The starting design is a 71-residue minibinder whose three helices lie against the strands and adjoining loops of a phage tail tube protein. All structures and binding effects described here are computational predictions, with no experimental measurement behind them.

The target sequence is: MAIDHNGTPLINGILHSWASIQVAIQGVPLTGITSIEYEDKQEISNKYGAGRYPVGRGVGRITPTAKLTLYLDEVNLLQAKSKTGRLQDLGMFDVLVGYLHPTTGLITYDKVRNCHFSDNARKVKEGDTDIQVELELIPSHIEWGIKA

The starting binder sequence is: SRLWKMLMEILQEKMIEFQDKSKEEERKIMEELYEEMIRLIEEEGKKEELSEEMKRLLENLKKRLKEKRSQ

Here is the predicted structure of the unmutated complex.
């Protein structure tokens, strides 16, 4: 079973949904992706009056976050594509994460929309080609569980 | 297993096609994805008996495709 850049490995013999991570920047697919993390959080708070229990609820902004992990070789290729050498100058892109449920056959995908790289990190060691670089993304929003 | 790897390769290839596609185009690509996975599993079942897990997956993929086409 392939467990590297294409999805979550089996854990203790239990079948889990496999994920496929797809990113294209300036129309060119990335091939050195090892993982993606993404979440959104909405500020939700209780509103109180004079009593001990809340009288209402406040709903605030949704803050999406994401982290993309790439092999260093892929980061170097992306850096070379940028005229400034800055990952932040590569523009916006979407991250698509497709899932196949191995029992139900349901195929879904999440879209992490309008991402920019927000940092420009480099860690280079001589002779090591397996270095993975974790890079922050700034998405506008996440479209969760889009059913095909 | 080798069959699961091949299924994941199909998923990966089709997800590339999703870039800059309309919602209607995405639906067609997903129908093709189900069709390709079904065909692959059926071809492997002609060579060797499928596992119970794969037989169940095949049945469910066919159900999903039928549901998709009725939308």
């Amino acid at each position: 079973m392939a467990i590297d850049h294409n999805g979550t490995p089996l854990i203790n013999g239990i079948l889990h949904s496999w994920a496929s991570i797809q990113v294209a920047i300036q129309g060119v697919p990335l091939t050195g992706i090892t993982s993606i993390e993404y979440e959104d959080k909405q500020e939700i708070s209780n509103k109180y009056g004079a009593g001990r229990y809340p009288v209402g609820r406040g709903v605030g902004r949704i803050t999406p976050t994401a982290k993309l992990t790439l092999y260093l070789d892929e980061v170097n290729l992306l850096q070379a594509k940028s005229k400034t050498g800055r990952l932040q100058d590569l523009g916006m892109f979407d991250v698509l994460v497709g899932y196949l449920h191995p029992t139900t056959g349901l195929i879904t995908y999440d879209k992490v929309r309008n991402c920019h790289f927000s940092d420009n990190a480099r860690k280079v060691k001589e002779g090591d080609t397996d270095i993975q670089v974790e890079l922050e993304l700034i998405p506008s929003h996440i479209e969760w569980g889009i059913k095909a | 297993s080798r069959l699961w790897k091949m299924l994941m390769e199909i998923l990966q290839e089709k997800m590339i096609e999703f870039q800059d596609k309309s919602k209607e185009e995405e639906r067609k690509i997903m129908e093709e994805l189900y069709e390709e996975m079904i065909r692959l599993i059926e071809e492997e079942g002609k060579k060797e008996e499928l596992s119970e897990e794969m037989k169940r997956l095949l049945e469910n993929l066919k159900k999903r495709l039928k549901e998709k086409r009725s939308q």

On binder helix 1, W4 and M8 rest against target W18, while L11, M15 and F18 cover a strand surface that includes target S20, Q22, L96 and Y109. Helix 2 gathers hydrophobic side chains around target I107, and its E26 pairs with target K111. Helix 3 follows the target's P102–L106 segment, where binder N60 and R64 hydrogen-bond to the backbone, and its K68 reaches the target's terminal A148.

The first mutant combines I16V in helix 1 with L57A in helix 3, and computed binding is essentially unchanged. V16 keeps the contact with target Q22. The small A57 no longer reaches target P102 and only grazes the neighbouring residues, while binder W4 picks up target L100 and G105, which may compensate. The starting design remains the parent, the best design so far and the reference for each new mutant.

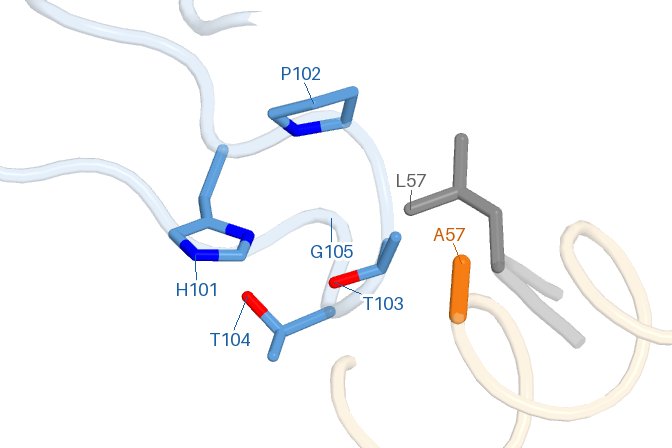
Binder L57A is shown beside target H101–G105, with the old side chain in gray, the new one in orange and target residues in blue. Only one of the repeated predictions is pictured each time, with dashes for its possible hydrogen bonds; the description keeps to bonds found in a majority of the models.

Together, N60D and K68E in helix 3 are expected to hurt. The parent's hydrogen bonds to the backbone of target T103 and A148 both disappear. Asparagine and lysine can donate hydrogen bonds to backbone oxygens, whereas carboxylates cannot, which plausibly explains the loss. Neither mutation is isolated, and neither is kept.

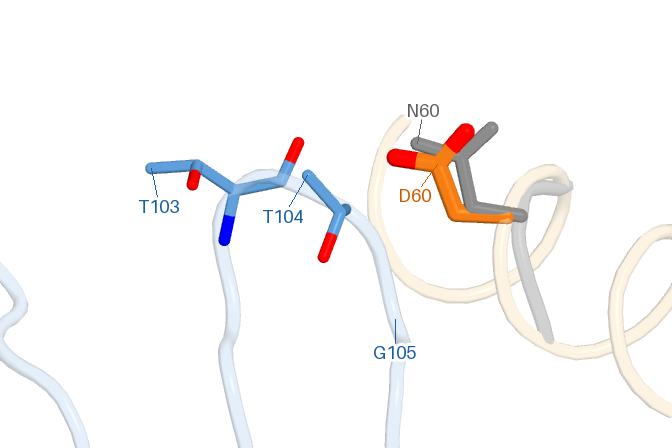
Binder N60D is shown with target T103, T104 and G105.

The helix 1 pair M15H and F18T is predicted to be harmless, though no improvement. H15 retains target L96 and Y109 but gives up methionine's contacts with Q22 and G98, and T18 loses the phenylalanine's contact with Y109. New packing of binder W4 on target L100 and binder Q12 on target Q22 may offset these losses. The parent stays.

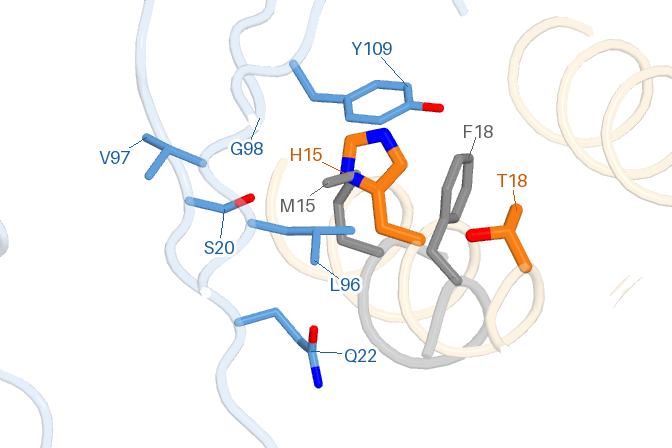
Binder M15H and F18T are shown with target residues including Q22, L96, G98 and Y109.

With L61I in helix 3, computed binding holds steady. Leucine lies against target G105, whereas isoleucine, branched closer to its backbone, only brushes it. That close fit appears dispensable, but the mutation offers no advantage and is not adopted.

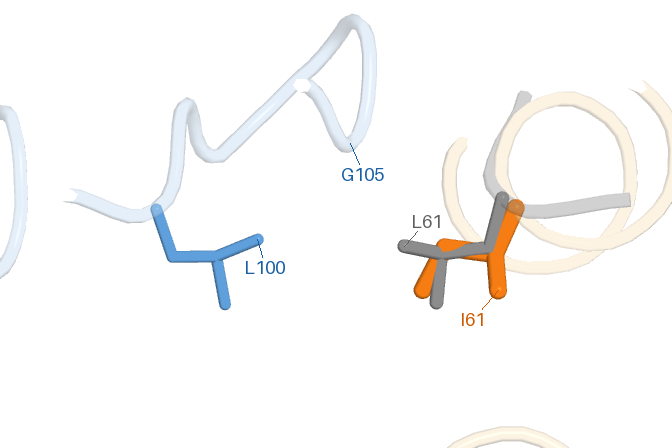
Binder L61I is shown with target L100 and G105.

Combining Q12M in helix 1 with R64D in helix 3 is predicted to be very harmful. In the parent, Q12 only skims the target, while R64 hydrogen-bonds to the backbone of target T104 and leans on L106. The mutant cannot be placed reliably on the target, so there are no new contacts to interpret, and it is discarded.

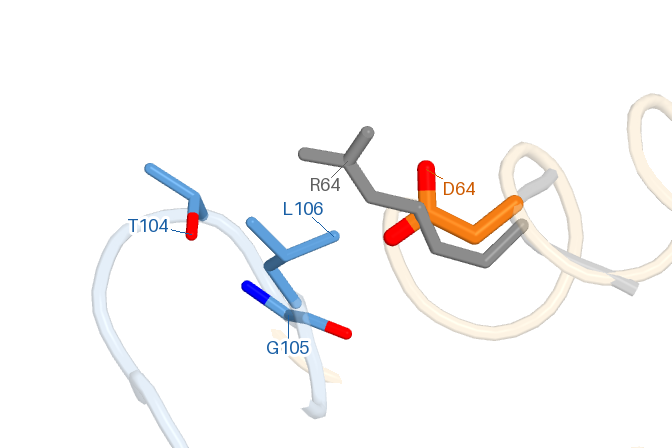
Binder R64D is shown with target T104, G105 and L106.

F18E, near the end of helix 1, is expected to help. Where phenylalanine simply rested against target Y109, glutamate hydrogen-bonds to it and forms a salt bridge with target K111. Binder E26 loses those same interactions, so the partners effectively change hands. The gain may reflect better polar geometry from position 18, or accompanying contacts such as binder W4 with target L100 and binder L11 with target G98. This mutant becomes the parent.

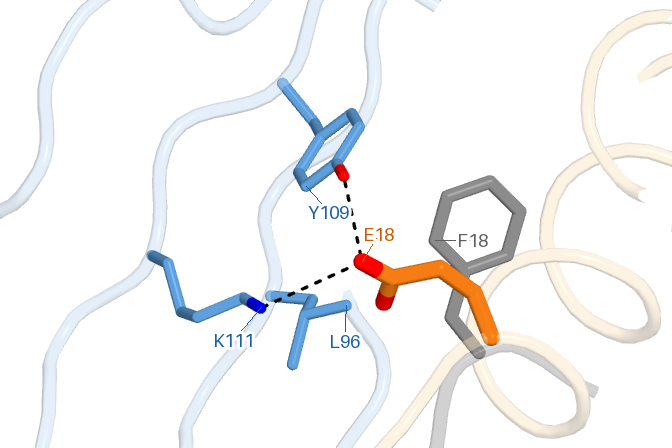
Binder F18E is shown with target L96, Y109 and K111.

When R64F and K68R are introduced into helix 3, computed binding goes down sharply. R68 preserves lysine's interactions with target A148. F64 lies against target G105 and L106 but cannot make arginine's hydrogen bond to the T104 backbone, and binder L57 loses target P102. The missing bond is a likely contributor, although the paired mutations leave the cause uncertain. Both are dropped.

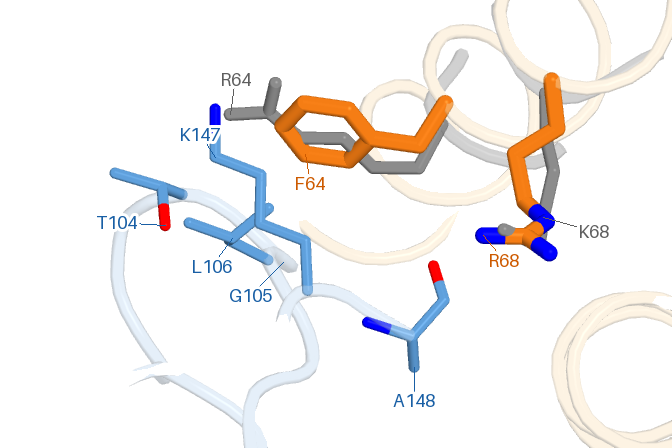
Binder R64F and K68R are shown with target T104–L106, K147 and A148.

The single mutation Q12E is expected to hurt badly. In the current parent, Q12 hydrogen-bonds to the backbone of target I21 and packs against Q22, whereas E12 has only a glancing contact with target S20. Glutamate has nearly the same shape as glutamine, which suggests that the cost comes from losing the amide donor or bringing a charge against the strand. Q12 is retained.

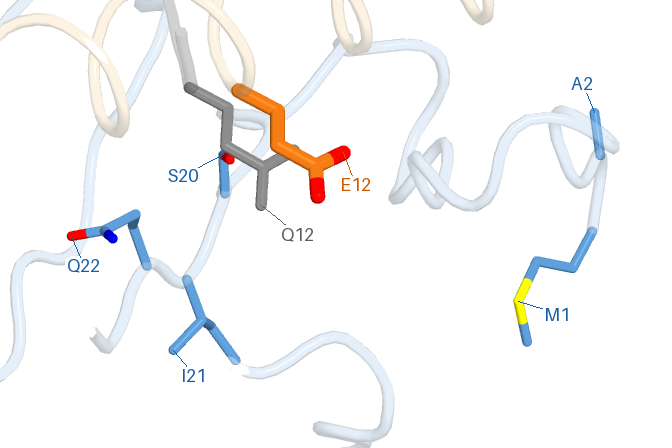
Binder Q12E is shown with target M1, A2 and S20–Q22.

L57M in helix 3 is predicted to be harmful. Leucine touches target L100 and P102, while methionine keeps P102 and exchanges L100 for G105. Elsewhere, binder L11 loses target G98 and Y99, and binder Y34 loses its hydrogen bond to the backbone of target I107. The longer side chain may shift how this parent sits, and it is not carried forward.

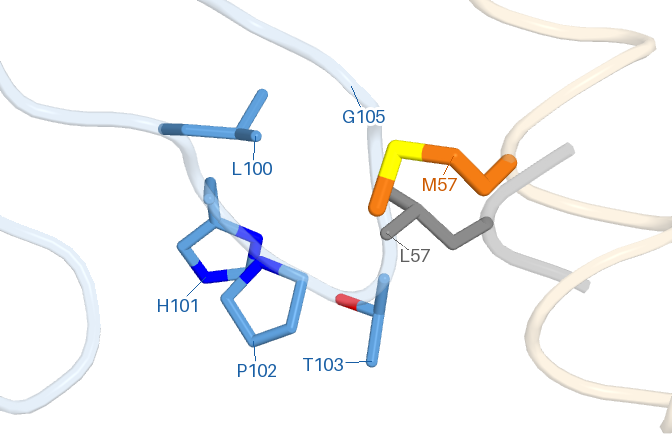
Binder L57M is shown with target residues including L100, P102 and G105.

For Q12M paired with M30V in helix 2, computed binding falls steeply. M12 still touches target Q22 but lacks the hydrogen bond to the I21 backbone. V30 keeps its contact with target A148, while binder M15 loses target S20 and Q22. As with Q12E, the result suggests that the glutamine amide matters in this parent, although M30V may share responsibility. The parent is unchanged.

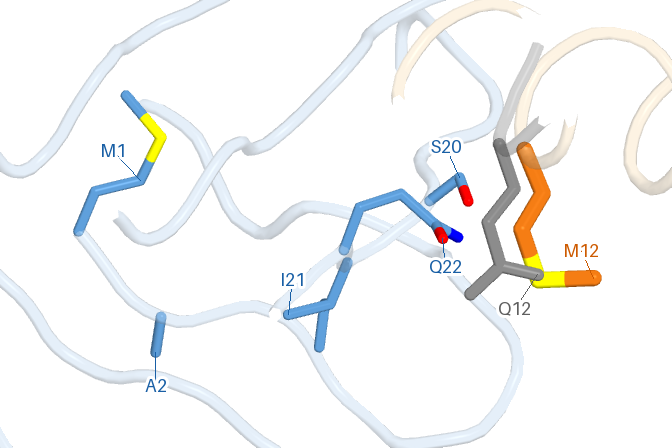
Binder Q12M is shown with target M1, A2, S20, I21 and Q22.

Reversing a charge in helix 3 with R64E is expected to hurt. Glutamate still lies against target L106 but cannot donate a hydrogen bond to the T104 backbone, and binder K68 loses its packing against target A148. This single mutation shows that position 64 matters in its own right, and arginine stays.

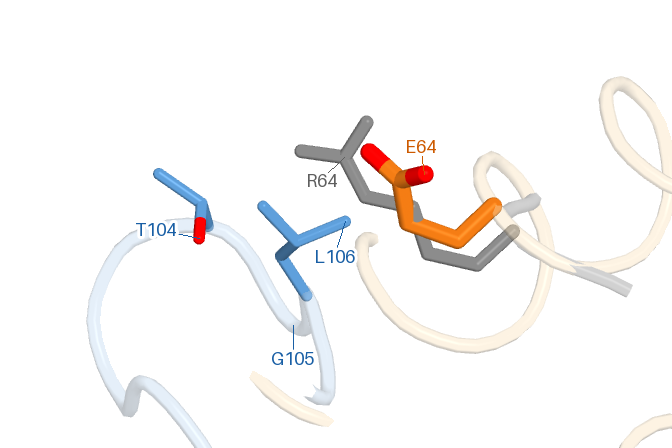
Binder R64E is shown with target T104, G105 and L106.

Computed binding goes down with L11I in helix 1. Leucine fits against target S20, G98 and Y99, whereas isoleucine contacts target I107 instead. Because the two side chains have the same size and similar hydrophobicity, shape probably decides the fit over the target's glycine. The parent keeps L11.

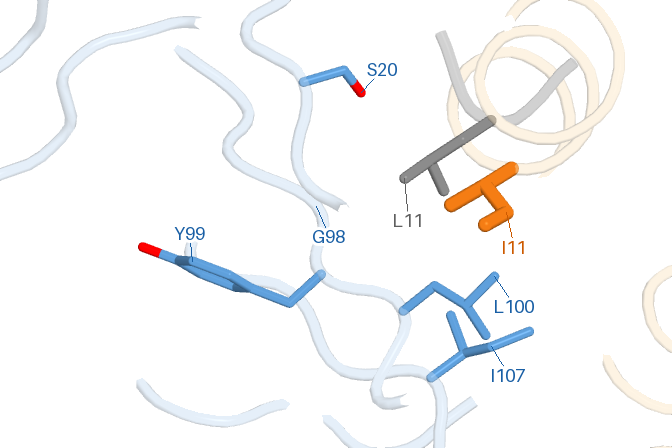
Binder L11I is shown with target S20, G98–L100 and I107.

The helix 1 mutations W4M and E18L are together predicted to be helpful. M4 keeps target W18 but gives up tryptophan's contacts with L100 and P102. L18 replaces glutamate's hydrogen bond and salt bridge with nonpolar packing against target L96 and Y109. Binder M15 regains target Y109 and binder Q19 reaches target A24, although binder D20 comes near the like-charged target D94. A more continuous hydrophobic patch may account for the gain, but neither mutation can be credited alone. The double mutant becomes the parent.

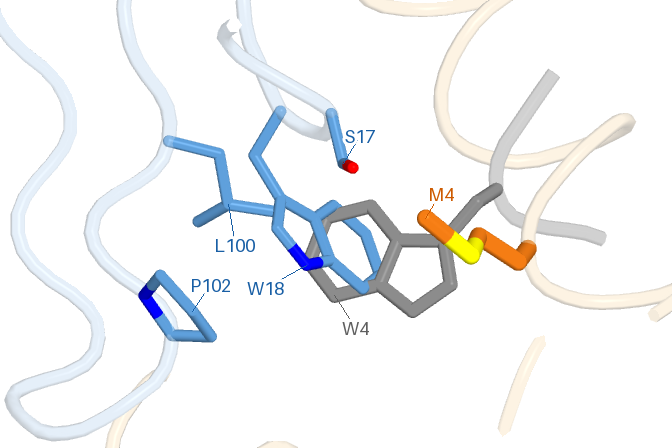
Binder W4M is shown with target S17, W18, L100 and P102.

A mutant carrying M30I and R64I is expected to hurt binding severely. M30 spans target I107, Y109 and A148, of which I30 keeps only A148. I64 retains the packing against target G105 and L106 without the hydrogen bond to T104. Binder E26 and K68 also lose hydrogen bonds, to target Y109 and K147 respectively. Either mutation could contribute, and both are set aside.

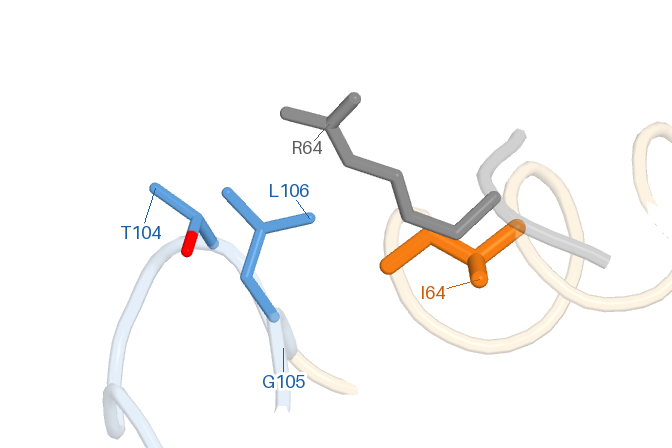
Binder R64I is shown with target T104, G105 and L106.

N60L in helix 3 is predicted to be neutral. Leucine gives up asparagine's hydrogen bond to the backbone of target T103 but lies against both T103 and T104. Packing can apparently stand in for this bond, so its loss alone is unlikely to explain the earlier N60D and K68E result. The parent retains N60.

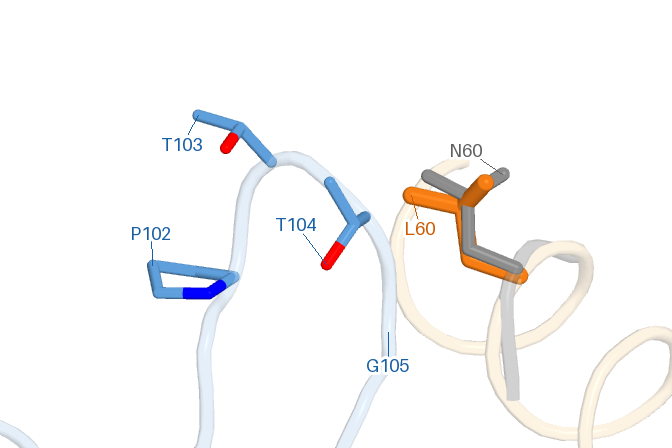
Binder N60L is shown with target P102–G105.

Made in the parent that now carries M4 and L18, L57M leaves computed binding about where it was. This time methionine keeps leucine's contacts with target L100 and P102 and adds target W18. Removing the bulky binder W4 may have made room for it, which would explain why the same mutation was unfavourable earlier. It is not adopted.

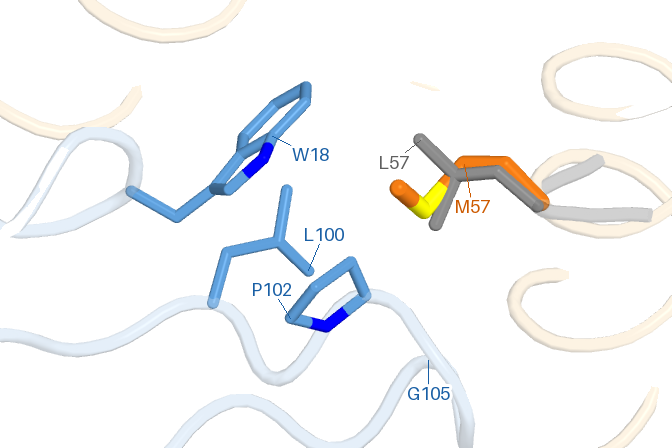
Binder L57M is shown with target W18, L100, P102 and G105.

With R64T, computed binding goes down. Threonine keeps the contact with target L106 and hydrogen-bonds to the backbone of G105 in place of T104. A nearby bond from a short side chain appears not to replace arginine's reach, packing or charge, and the parent stands.

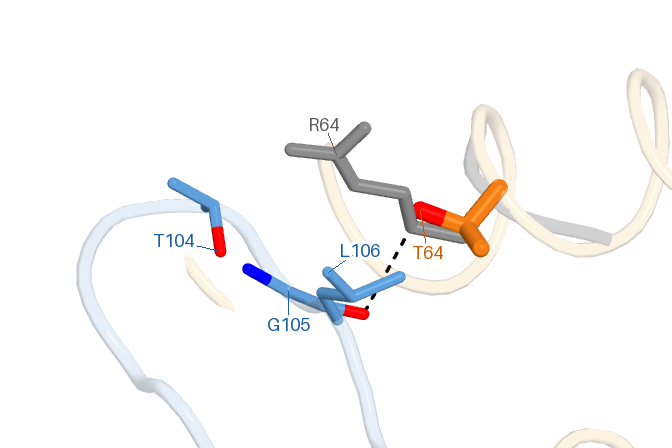
Binder R64T is shown with target T104, G105 and L106.

The best design overall carries W4M and F18L, the latter reached by way of glutamate. It is predicted to bind far better than the starting design, and its interface is modelled with confidence.

Its sequence is: SRLMKMLMEILQEKMIELQDKSKEEERKIMEELYEEMIRLIEEEGKKEELSEEMKRLLENLKKRLKEKRSQ

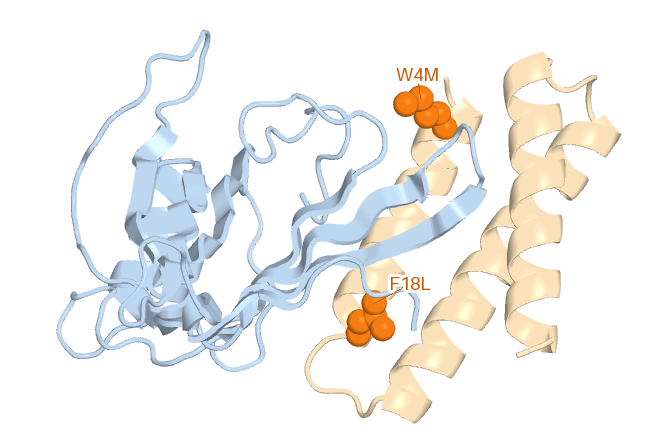
The final complex is shown with the target in pale blue, the binder in pale orange and the side chains changed by W4M and F18L as orange spheres.

The predictions favor a binder that covers this target's strands with hydrophobic side chains and offers hydrogen-bond donors to its exposed backbone. On helix 1, that means leucine rather than isoleucine at position 11, and L18 against target L96 and Y109 in combination with M4 against target W18. Glutamate also suits position 18, where it can reach target K111. On helix 2, the best design places M30, L33 and Y34 around target I107, with E26 once more engaging target Y109 and K111.

The most consistent preference is for arginine at binder position 64, beside target T104–L106, since every mutant that replaces it has weaker predicted binding. Glutamine is also favored at position 12, although its backbone bond is not among the best design's steady contacts. Positions 15, 16, 57, 60 and 61 tolerate some change, with position 57 depending on the rest of the binder. The predictions argue against acidic residues at 12 or 64, against the acidic pair at 60 and 68 and, less certainly because they appear only in double mutants, against β-branched replacements for M30.